An aspartate in a loop of a bacterial DUF5615 domain-containing protein is the landmark of this target site. Its negative charge sits near an arginine, and beyond it lies a glycine-rich loop carrying a leucine. Every structure and binding outcome here is a computed prediction, with nothing measured at the bench.

The target sequence: MRVLLDENLPHDLARVIPGHAVSTVQGLGWAGTKNGALLKRAGGECDVFVTMDGNIEHQQDLVNLPFGVVVIGAASNRMADLQPVIPDLLQAIGGVGLGEVRRVGIPPKGRERFRTAR

The starting design, a 92-residue minibinder: SGLSKAEERREVRRLKPELERFLDRLFALIDKVDSPELRAKYRKKARRIRKHNRKVGLGEYGIMPTIVRHADMLERQARQAYEADQRRRAAQ

Folding the sequences together gives this model.
Amino acid sequence: MRVLLDENLPHDLARVIPGHAVSTVQGLGWAGTKNGALLKRAGGECDVFVTMDGNIEHQQDLVNLPFGVVVIGAASNRMADLQPVIPDLLQAIGGVGLGEVRRVGIPPKGRERFRTAR
Amino acid sequence: SGLSKAEERREVRRLKPELERFLDRLFALIDKVDSPELRAKYRKKARRIRKHNRKVGLGEYGIMPTIVRHADMLERQARQAYEADQRRRAAQ
Repeated sequence: MRVLLDENLPHDLARVIPGHAVSTVQGLGWAGTKNGALLKRAGGECDVFVTMDGNIEHQQDLVNLPFGVVVIGAASNRMADLQPVIPDLLQAIGGVGLGEVRRVGIPPKGRERFRTAR
Repeated sequence: SGLSKAEERREVRRLKPELERFLDRLFALIDKVDSPELRAKYRKKARRIRKHNRKVGLGEYGIMPTIVRHADMLERQARQAYEADQRRRAAQ
């Protein structure tokens, strides 16, 4: 899969996504592009878009996107906070469908909830 | 893509019907999966892939490889589920 990492994700995250062609929003020269324009640009350039922006679900008609979206929930964008999410992130990248959004990691609300349902 | 515009249009014309036939086989594979929940999940994904394939215009070659890769990944998932079903049946 071609995986596009949103600009709020650390560069080092690309190193822990084996078996995929990983690009970044910054690496494509798209830094600062707003979500609507970013998602439109991403069509034809990625198979899966990865972000920490939970608001993406509310802003766009996601079912018509020609790629899958994975939203990471973590305490911060630091690698130490992302490390626990990586196994579920890899499964989501391999499993998310066209025009789908899959959330991995902690929920957007304060308390961590269930992580044992598979 | 490294293709001319004319080559891209020819690829869209070729790939759309090939992907429709692949999806027909994929739906047949999905129907063999034992889990009703997995069948429903995989059918929904396959229908969405078909919808995207049908919407591809001749000038939109750039999204065809993504549609193909998602179809291929879904086929692998459905086949793995089917093969797991066969192993469970053989163990009974």

From the binder's third helix, Thr66, Arg69 and His70 surround that target aspartate, Asp47. From its second, Ile49 and His52 rest against target Leu98, while Lys45 pairs with target Glu100. Each round makes substitutions in the best binder so far, the parent sequence.

## Round 1: Ile49

Q: With arginine in place of Ile49, is the binder expected to keep, gain or lose binding?

A: It is likely to lose a great deal. Ile49, on the second helix, lies against target Leu98, whereas the variant cannot be placed on the target with confidence. A charged group probably suits this greasy spot poorly. Ile49 stays.

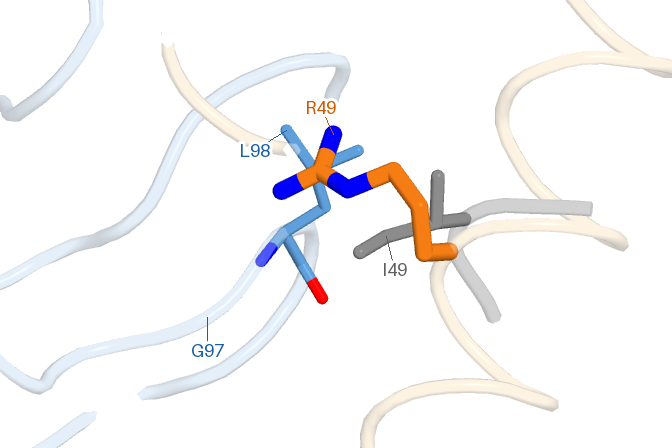
Arginine (orange) in place of binder Ile49 (gray), overlaid on the parent's pose, with target Gly97 and Leu98 in blue. Each close-up shows one of several predicted models, with close polar atoms joined by dashes; the description keeps to bonds found in a majority of the models.

## Round 2: Gly57 and Gln77

Q: Is alanine in place of Gly57, with asparagine in place of Gln77, harmful or helpful?

A: Helpful, by prediction. Loop position 57 has no lasting target contact either way. On the third helix, the shorter Asn77 keeps glutamine's hydrogen bond to the backbone of target Gly94. These contacts don't explain the gain, and neither substitution can be credited alone. Both enter the parent sequence.

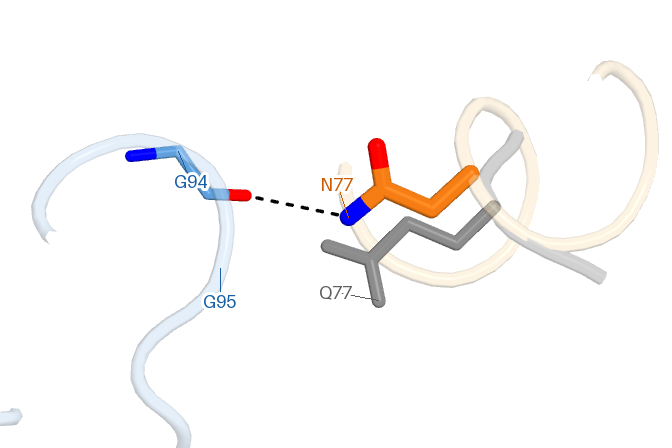
Asparagine in place of binder Gln77, beside target Gly94 and Gly95.

## Round 3: Arg48 and Arg69

Q: How does binding shift, if at all, with tyrosine in place of Arg48 and glutamate in place of Arg69?

A: Predicted binding shifts sharply downward. Arg48, on the second helix, hydrogen-bonds to the backbone of target Gly99 and forms a salt bridge with target Glu100; tyrosine only grazes target Val63 and Leu98. Glu69 touches target Met1 and Asp47 but lacks arginine's salt bridge to the latter. Binder Asn77 also loses its hydrogen bond. Both substitutions are dropped.

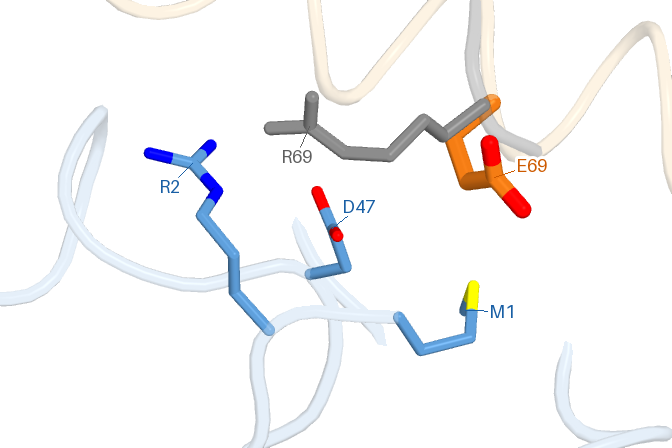
Glutamate in place of binder Arg69, with target Met1, Arg2 and Asp47.

## Round 4: His52 and Thr66

Q: With asparagine in place of His52 and aspartate in place of Thr66, is binding kept, gained or lost?

A: A large loss is expected, and no reliable bound arrangement emerges. In the parent, His52 touches target Asn64, Leu65 and Leu98, while Thr66 hydrogen-bonds to target Arg2, Asp47 and the Cys46 backbone. An aspartate there may repel Asp47, though either substitution could be responsible. Neither is kept.

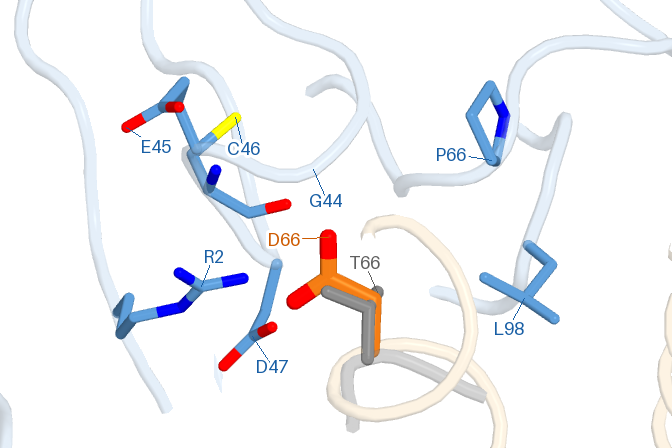
Aspartate in place of binder Thr66, overlaid on the parent's pose near target Arg2, Cys46 and Asp47.

## Round 5: Lys51

Q: Does arginine in place of Lys51 harm or help the complex?

A: Neither; it is predicted to be roughly neutral. Lys51, on the second helix, has no regular target partner. Arginine reaches a hydrogen bond with target Asn64, and binder Arg48 settles against target Leu98. The new bond may simply replace one with water. Lys51 stays.

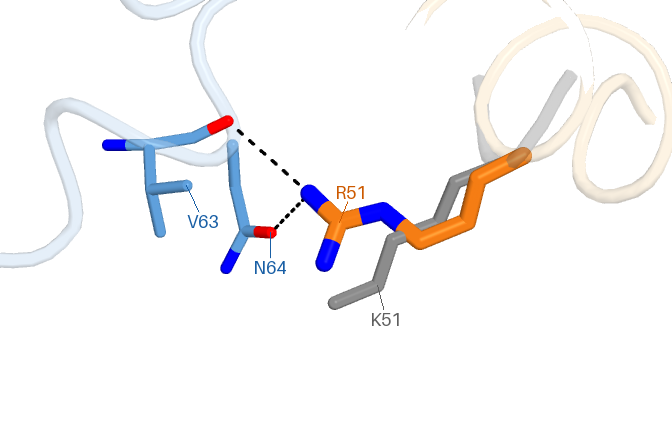
Arginine in place of binder Lys51, near target Val63 and Asn64.

## Round 6: Leu15

Q: Does binding shift with arginine in place of Leu15?

A: Modelled binding hardly moves. Position 15 is on the first helix, where neither side chain engages the target. The parent sequence is unchanged.

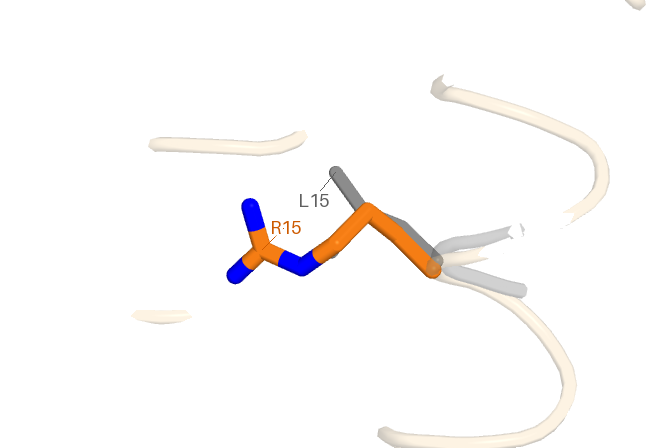
Arginine in place of binder Leu15, with no target residue close enough to draw.

## Round 7: Arg69

Q: Should tyrosine in place of Arg69 keep, gain or lose binding?

A: It is likely to lose heavily. Arginine lies against target Arg2 and Asp47, forming a salt bridge with the aspartate; the uncharged ring meets target Met1 instead. Binder His70 and Met73 lose their own contacts with Met1, and Met73 also leaves target Gly94, suggesting that the ring displaces its neighbours. New contacts by binder Ile63 and Thr66 don't compensate, so Arg69 stays.

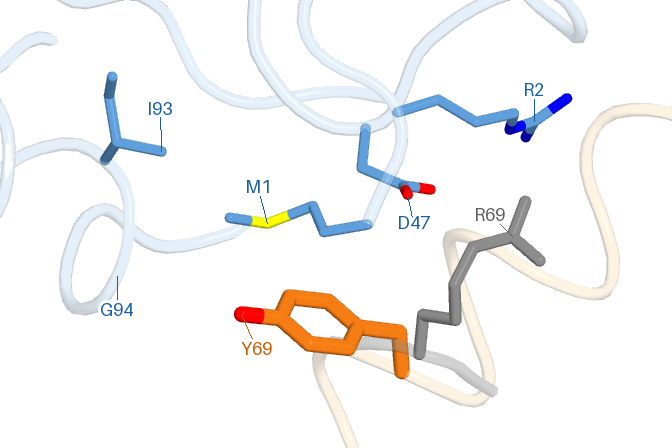
Tyrosine in place of binder Arg69, with target Met1, Arg2, Asp47 and Gly94.

## Round 8: Arg69

Q: Is glutamate in place of Arg69, on its own, harmful or helpful?

A: Harmful, in the prediction. Glutamate touches target Met1 and Asp47, putting a negative charge where a positive one had paired with the aspartate. The loss is smaller than in round 3, which suggests that Tyr48 adds damage there. The parent sequence stands.

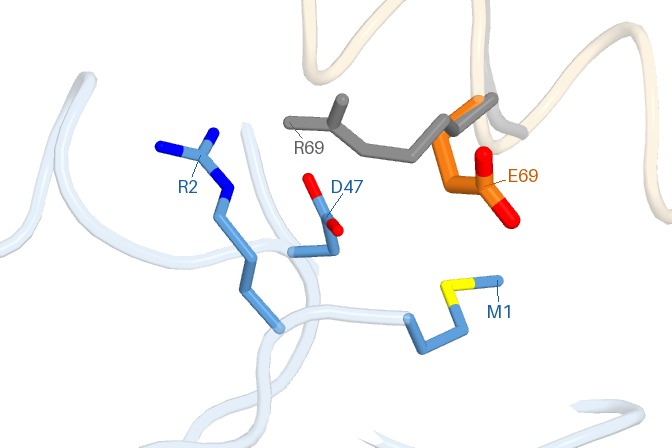
Glutamate in place of binder Arg69, beside target Met1, Arg2 and Asp47.

## Round 9: Gly62 and Thr66

Q: How does binding respond to serine in place of Gly62 and arginine in place of Thr66?

A: Computed binding falls steeply, and the variant's placement becomes uncertain. In the parent's third helix, Gly62 just brushes target Gly44, and Thr66 makes its hydrogen bonds around target Asp47. Arginine may be too long for that niche, although serine's share is unknown. Both are discarded.

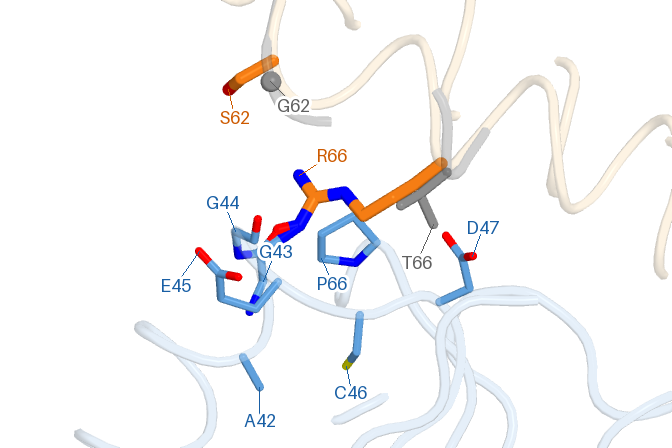
Arginine and serine in place of binder Thr66 and Gly62, near target Gly44, Cys46 and Asp47.

## Round 10: Arg69

Q: With threonine in place of Arg69, does the binder keep, gain or lose binding?

A: It is likely to lose binding. Threonine touches target Met1 and Asp47 without a salt bridge, while binder His70 slips off target Met1 and binder Met73 off target Gly94. Aromatic, acidic and small polar replacements all fall short, pointing to arginine's charge and reach. Arg69 remains.

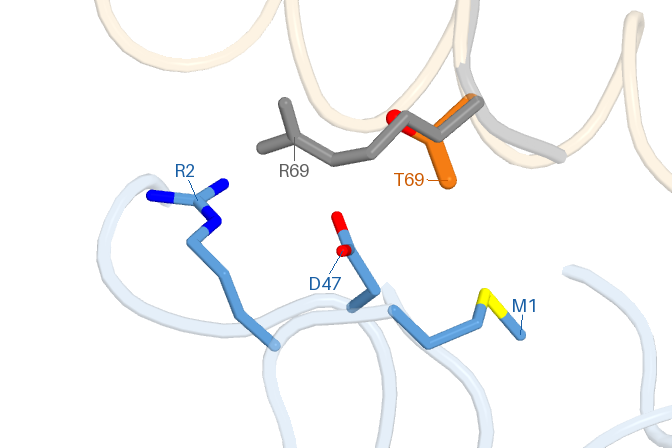
Threonine in place of binder Arg69, with target Met1, Arg2 and Asp47.

## Round 11: Lys45 and Ile67

Q: Is isoleucine in place of Lys45, with leucine in place of Ile67, harmful or helpful?

A: Roughly neutral, as modelled. Lys45's salt bridge to target Glu100 and hydrogen bond to the target Gly95 backbone disappear, leaving isoleucine against target Gly97 and Glu100. Leu67 meets target Leu98 more fully than Ile67 does. Binder Arg48 also turns from Glu100 toward Leu98, and binder His52 loses a hydrogen bond. Gains and losses may cancel; neither substitution is retained.

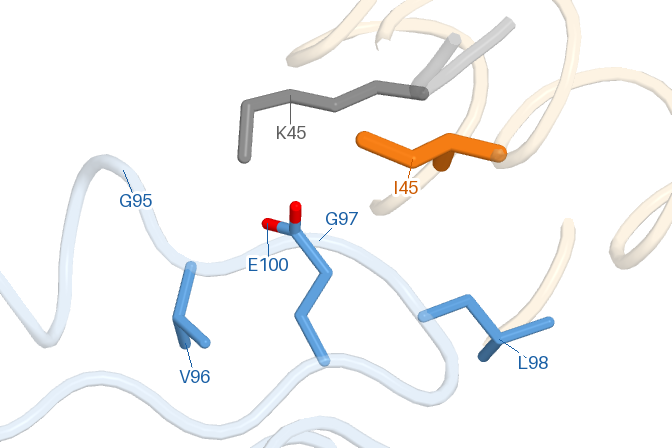
Isoleucine in place of binder Lys45, near target Gly95, Gly97 and Glu100.

## Round 12: Lys45 and Arg48

Q: Which way, if any, does binding move with arginine in place of Lys45 and isoleucine in place of Arg48?

A: Far downward, by prediction. Arg45 keeps lysine's polar contacts but approaches the like charge of target Arg102. Ile48 touches target Leu98, giving up arginine's bonds to target Gly99 and Glu100, and binder His52 loses its bond to the target Leu65 backbone. As in round 3, removing Arg48 is a plausible cause, but it isn't isolated here. The pair is dropped.

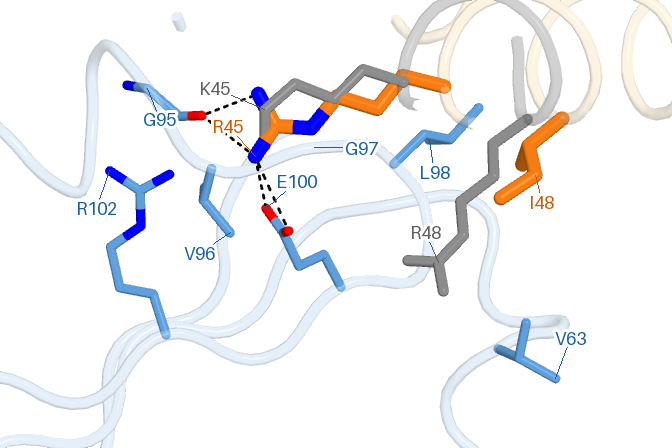
Arginine and isoleucine in place of binder Lys45 and Arg48, with target Gly95, Leu98, Glu100 and Arg102.

## Round 13: Met73

Q: Is phenylalanine in place of Met73 expected to keep, gain or lose binding?

A: A loss is expected. Like methionine, the ring reaches from the third helix to target Met1 and Gly94, and it adds target His20. The contacts don't readily explain the decline; perhaps a flexible chain fits better. Met73 stays.

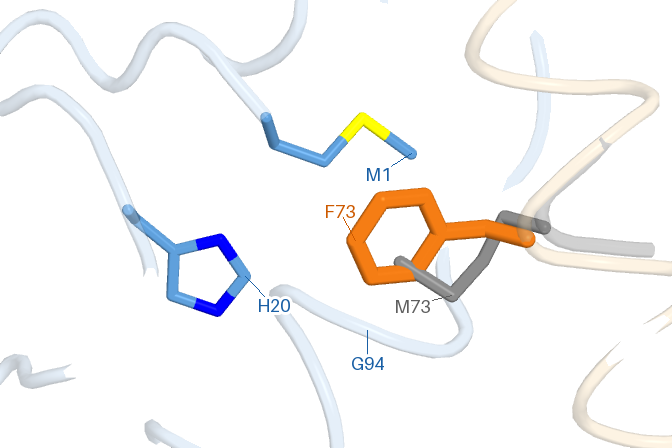
Phenylalanine in place of binder Met73, among target Met1, His20 and Gly94.

## Round 14: His52

Q: Does phenylalanine in place of His52 harm or help the complex?

A: It is predicted to help. Phenylalanine forfeits histidine's hydrogen bond to the target Leu65 backbone, but still covers target Asn64, Leu65 and Leu98 and adds target Pro66. A larger, nonpolar ring probably suits this mostly hydrophobic patch. Meanwhile, binder Arg48 trades its salt bridge for hydrogen bonds to the backbone of target Val63 and Leu98. Phe52 joins the parent sequence.

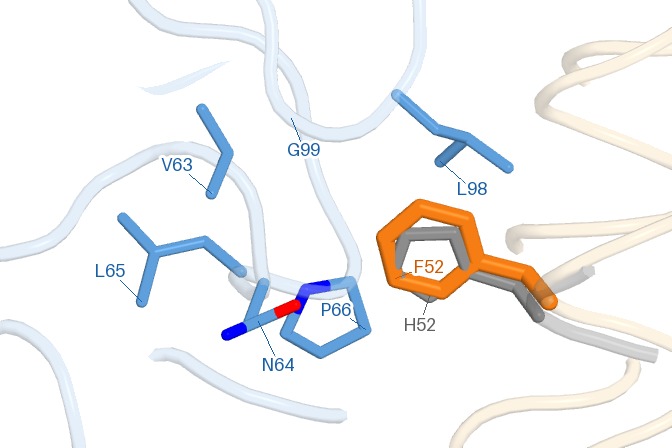
Phenylalanine in place of binder His52, with target Asn64, Leu65, Pro66 and Leu98.

## Round 15: Lys32

Q: How does binding shift, if at all, with arginine in place of Lys32?

A: No real shift is predicted. The substitution preserves a positive charge on the first helix, and neither residue holds a target contact. Lys32 remains.

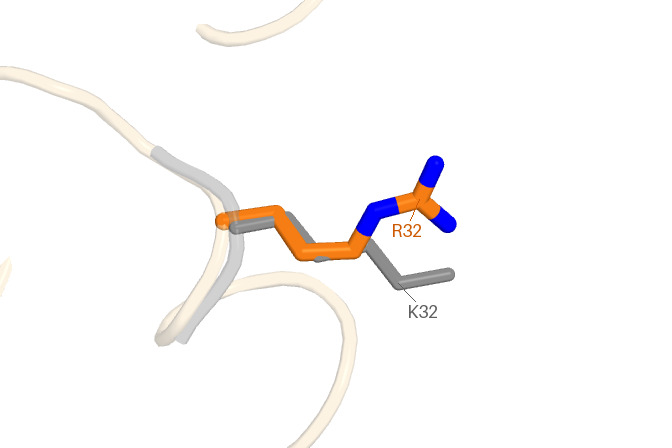
Arginine in place of binder Lys32, with no target residue near enough to show.

## Round 16: Pro65

Q: With methionine in place of Pro65, is binding kept, gained or lost?

A: A gain is likely. Neither residue makes persistent contact with the target, so the interface offers no explanation. Replacing a rigid proline early in the third helix might let neighbouring Thr66 sit better. Met65 is carried forward.

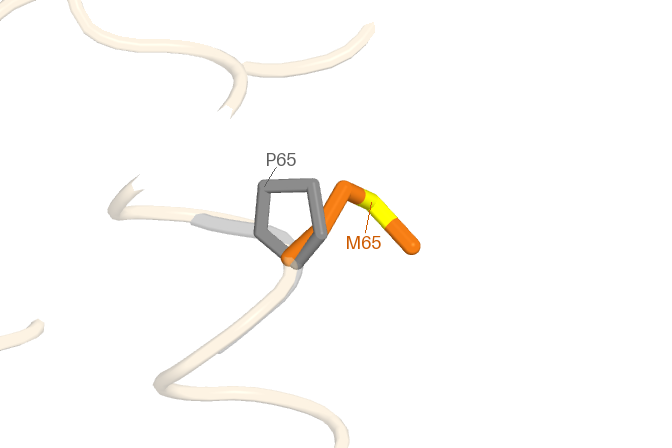
Methionine in place of binder Pro65, with no target residue within drawing range.

## Round 17: His70

Q: Is leucine in place of His70 harmful or helpful?

A: Very harmful, according to the prediction. Leucine retains the contacts with target Met1, Gly97 and Leu98 but cannot make histidine's hydrogen bond to the target Asp47 backbone. That bond probably matters, since new contacts from binder Ile49 to target Leu98 and from the binder Gly62 backbone to target Arg2 bring no rescue. His70 stays.

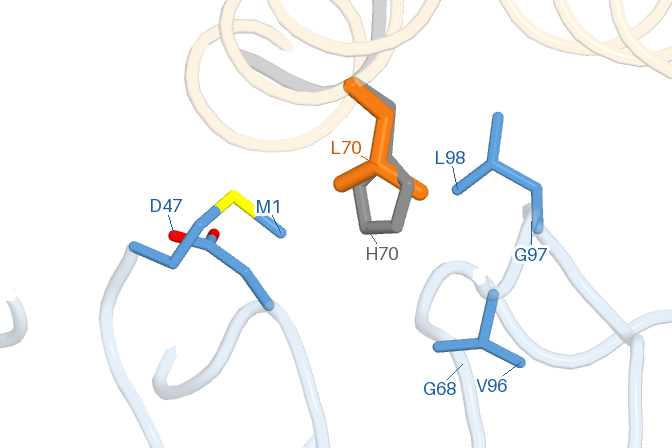
Leucine in place of binder His70, among target Met1, Asp47, Gly97 and Leu98.

## What this target wants

The best design comes from round 16 and carries Phe52, Ala57, Met65 and Asn77. Its predicted binding is far better than the starting design's, and its interface is modelled with confidence.

Its sequence: SGLSKAEERREVRRLKPELERFLDRLFALIDKVDSPELRAKYRKKARRIRKFNRKVALGEYGIMMTIVRHADMLERNARQAYEADQRRRAAQ

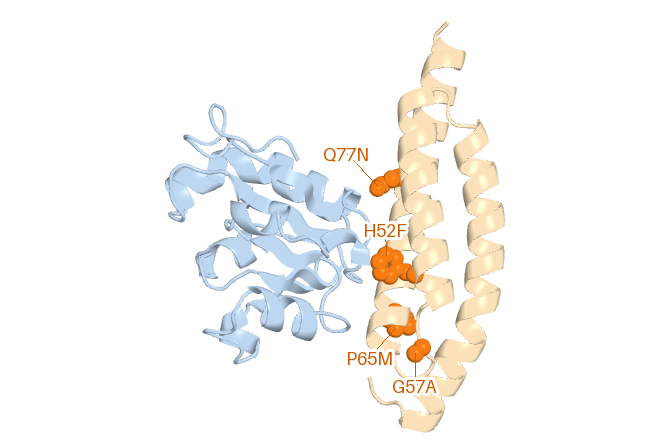
The whole final complex, with the target pale blue, the binder pale orange and side chains that differ from the start as orange spheres.

Around target Asp47, the predictions favor a polar grip from the binder: a small hydroxyl at position 66, arginine at 69 and a hydrogen-bonding histidine at 70. They disfavor removing the positive charge at 69 or putting leucine at 70. Charged residues at 66 also fare badly, though they appear only alongside other substitutions.

Near target Leu98, the predictions favor phenylalanine at binder position 52 and isoleucine over arginine at 49. Binder Arg48, which bonds to the target backbone, seems worth keeping, whereas the salt bridge from binder Lys45 appears replaceable. Toward target Met1 and Gly94, flexible methionine is preferred to phenylalanine at binder position 73, with an amide at 77 supplying a hydrogen bond. Extra contacts alone are a poor guide, and the favored designs improve hydrophobic fit while leaving the bonds around the aspartate intact.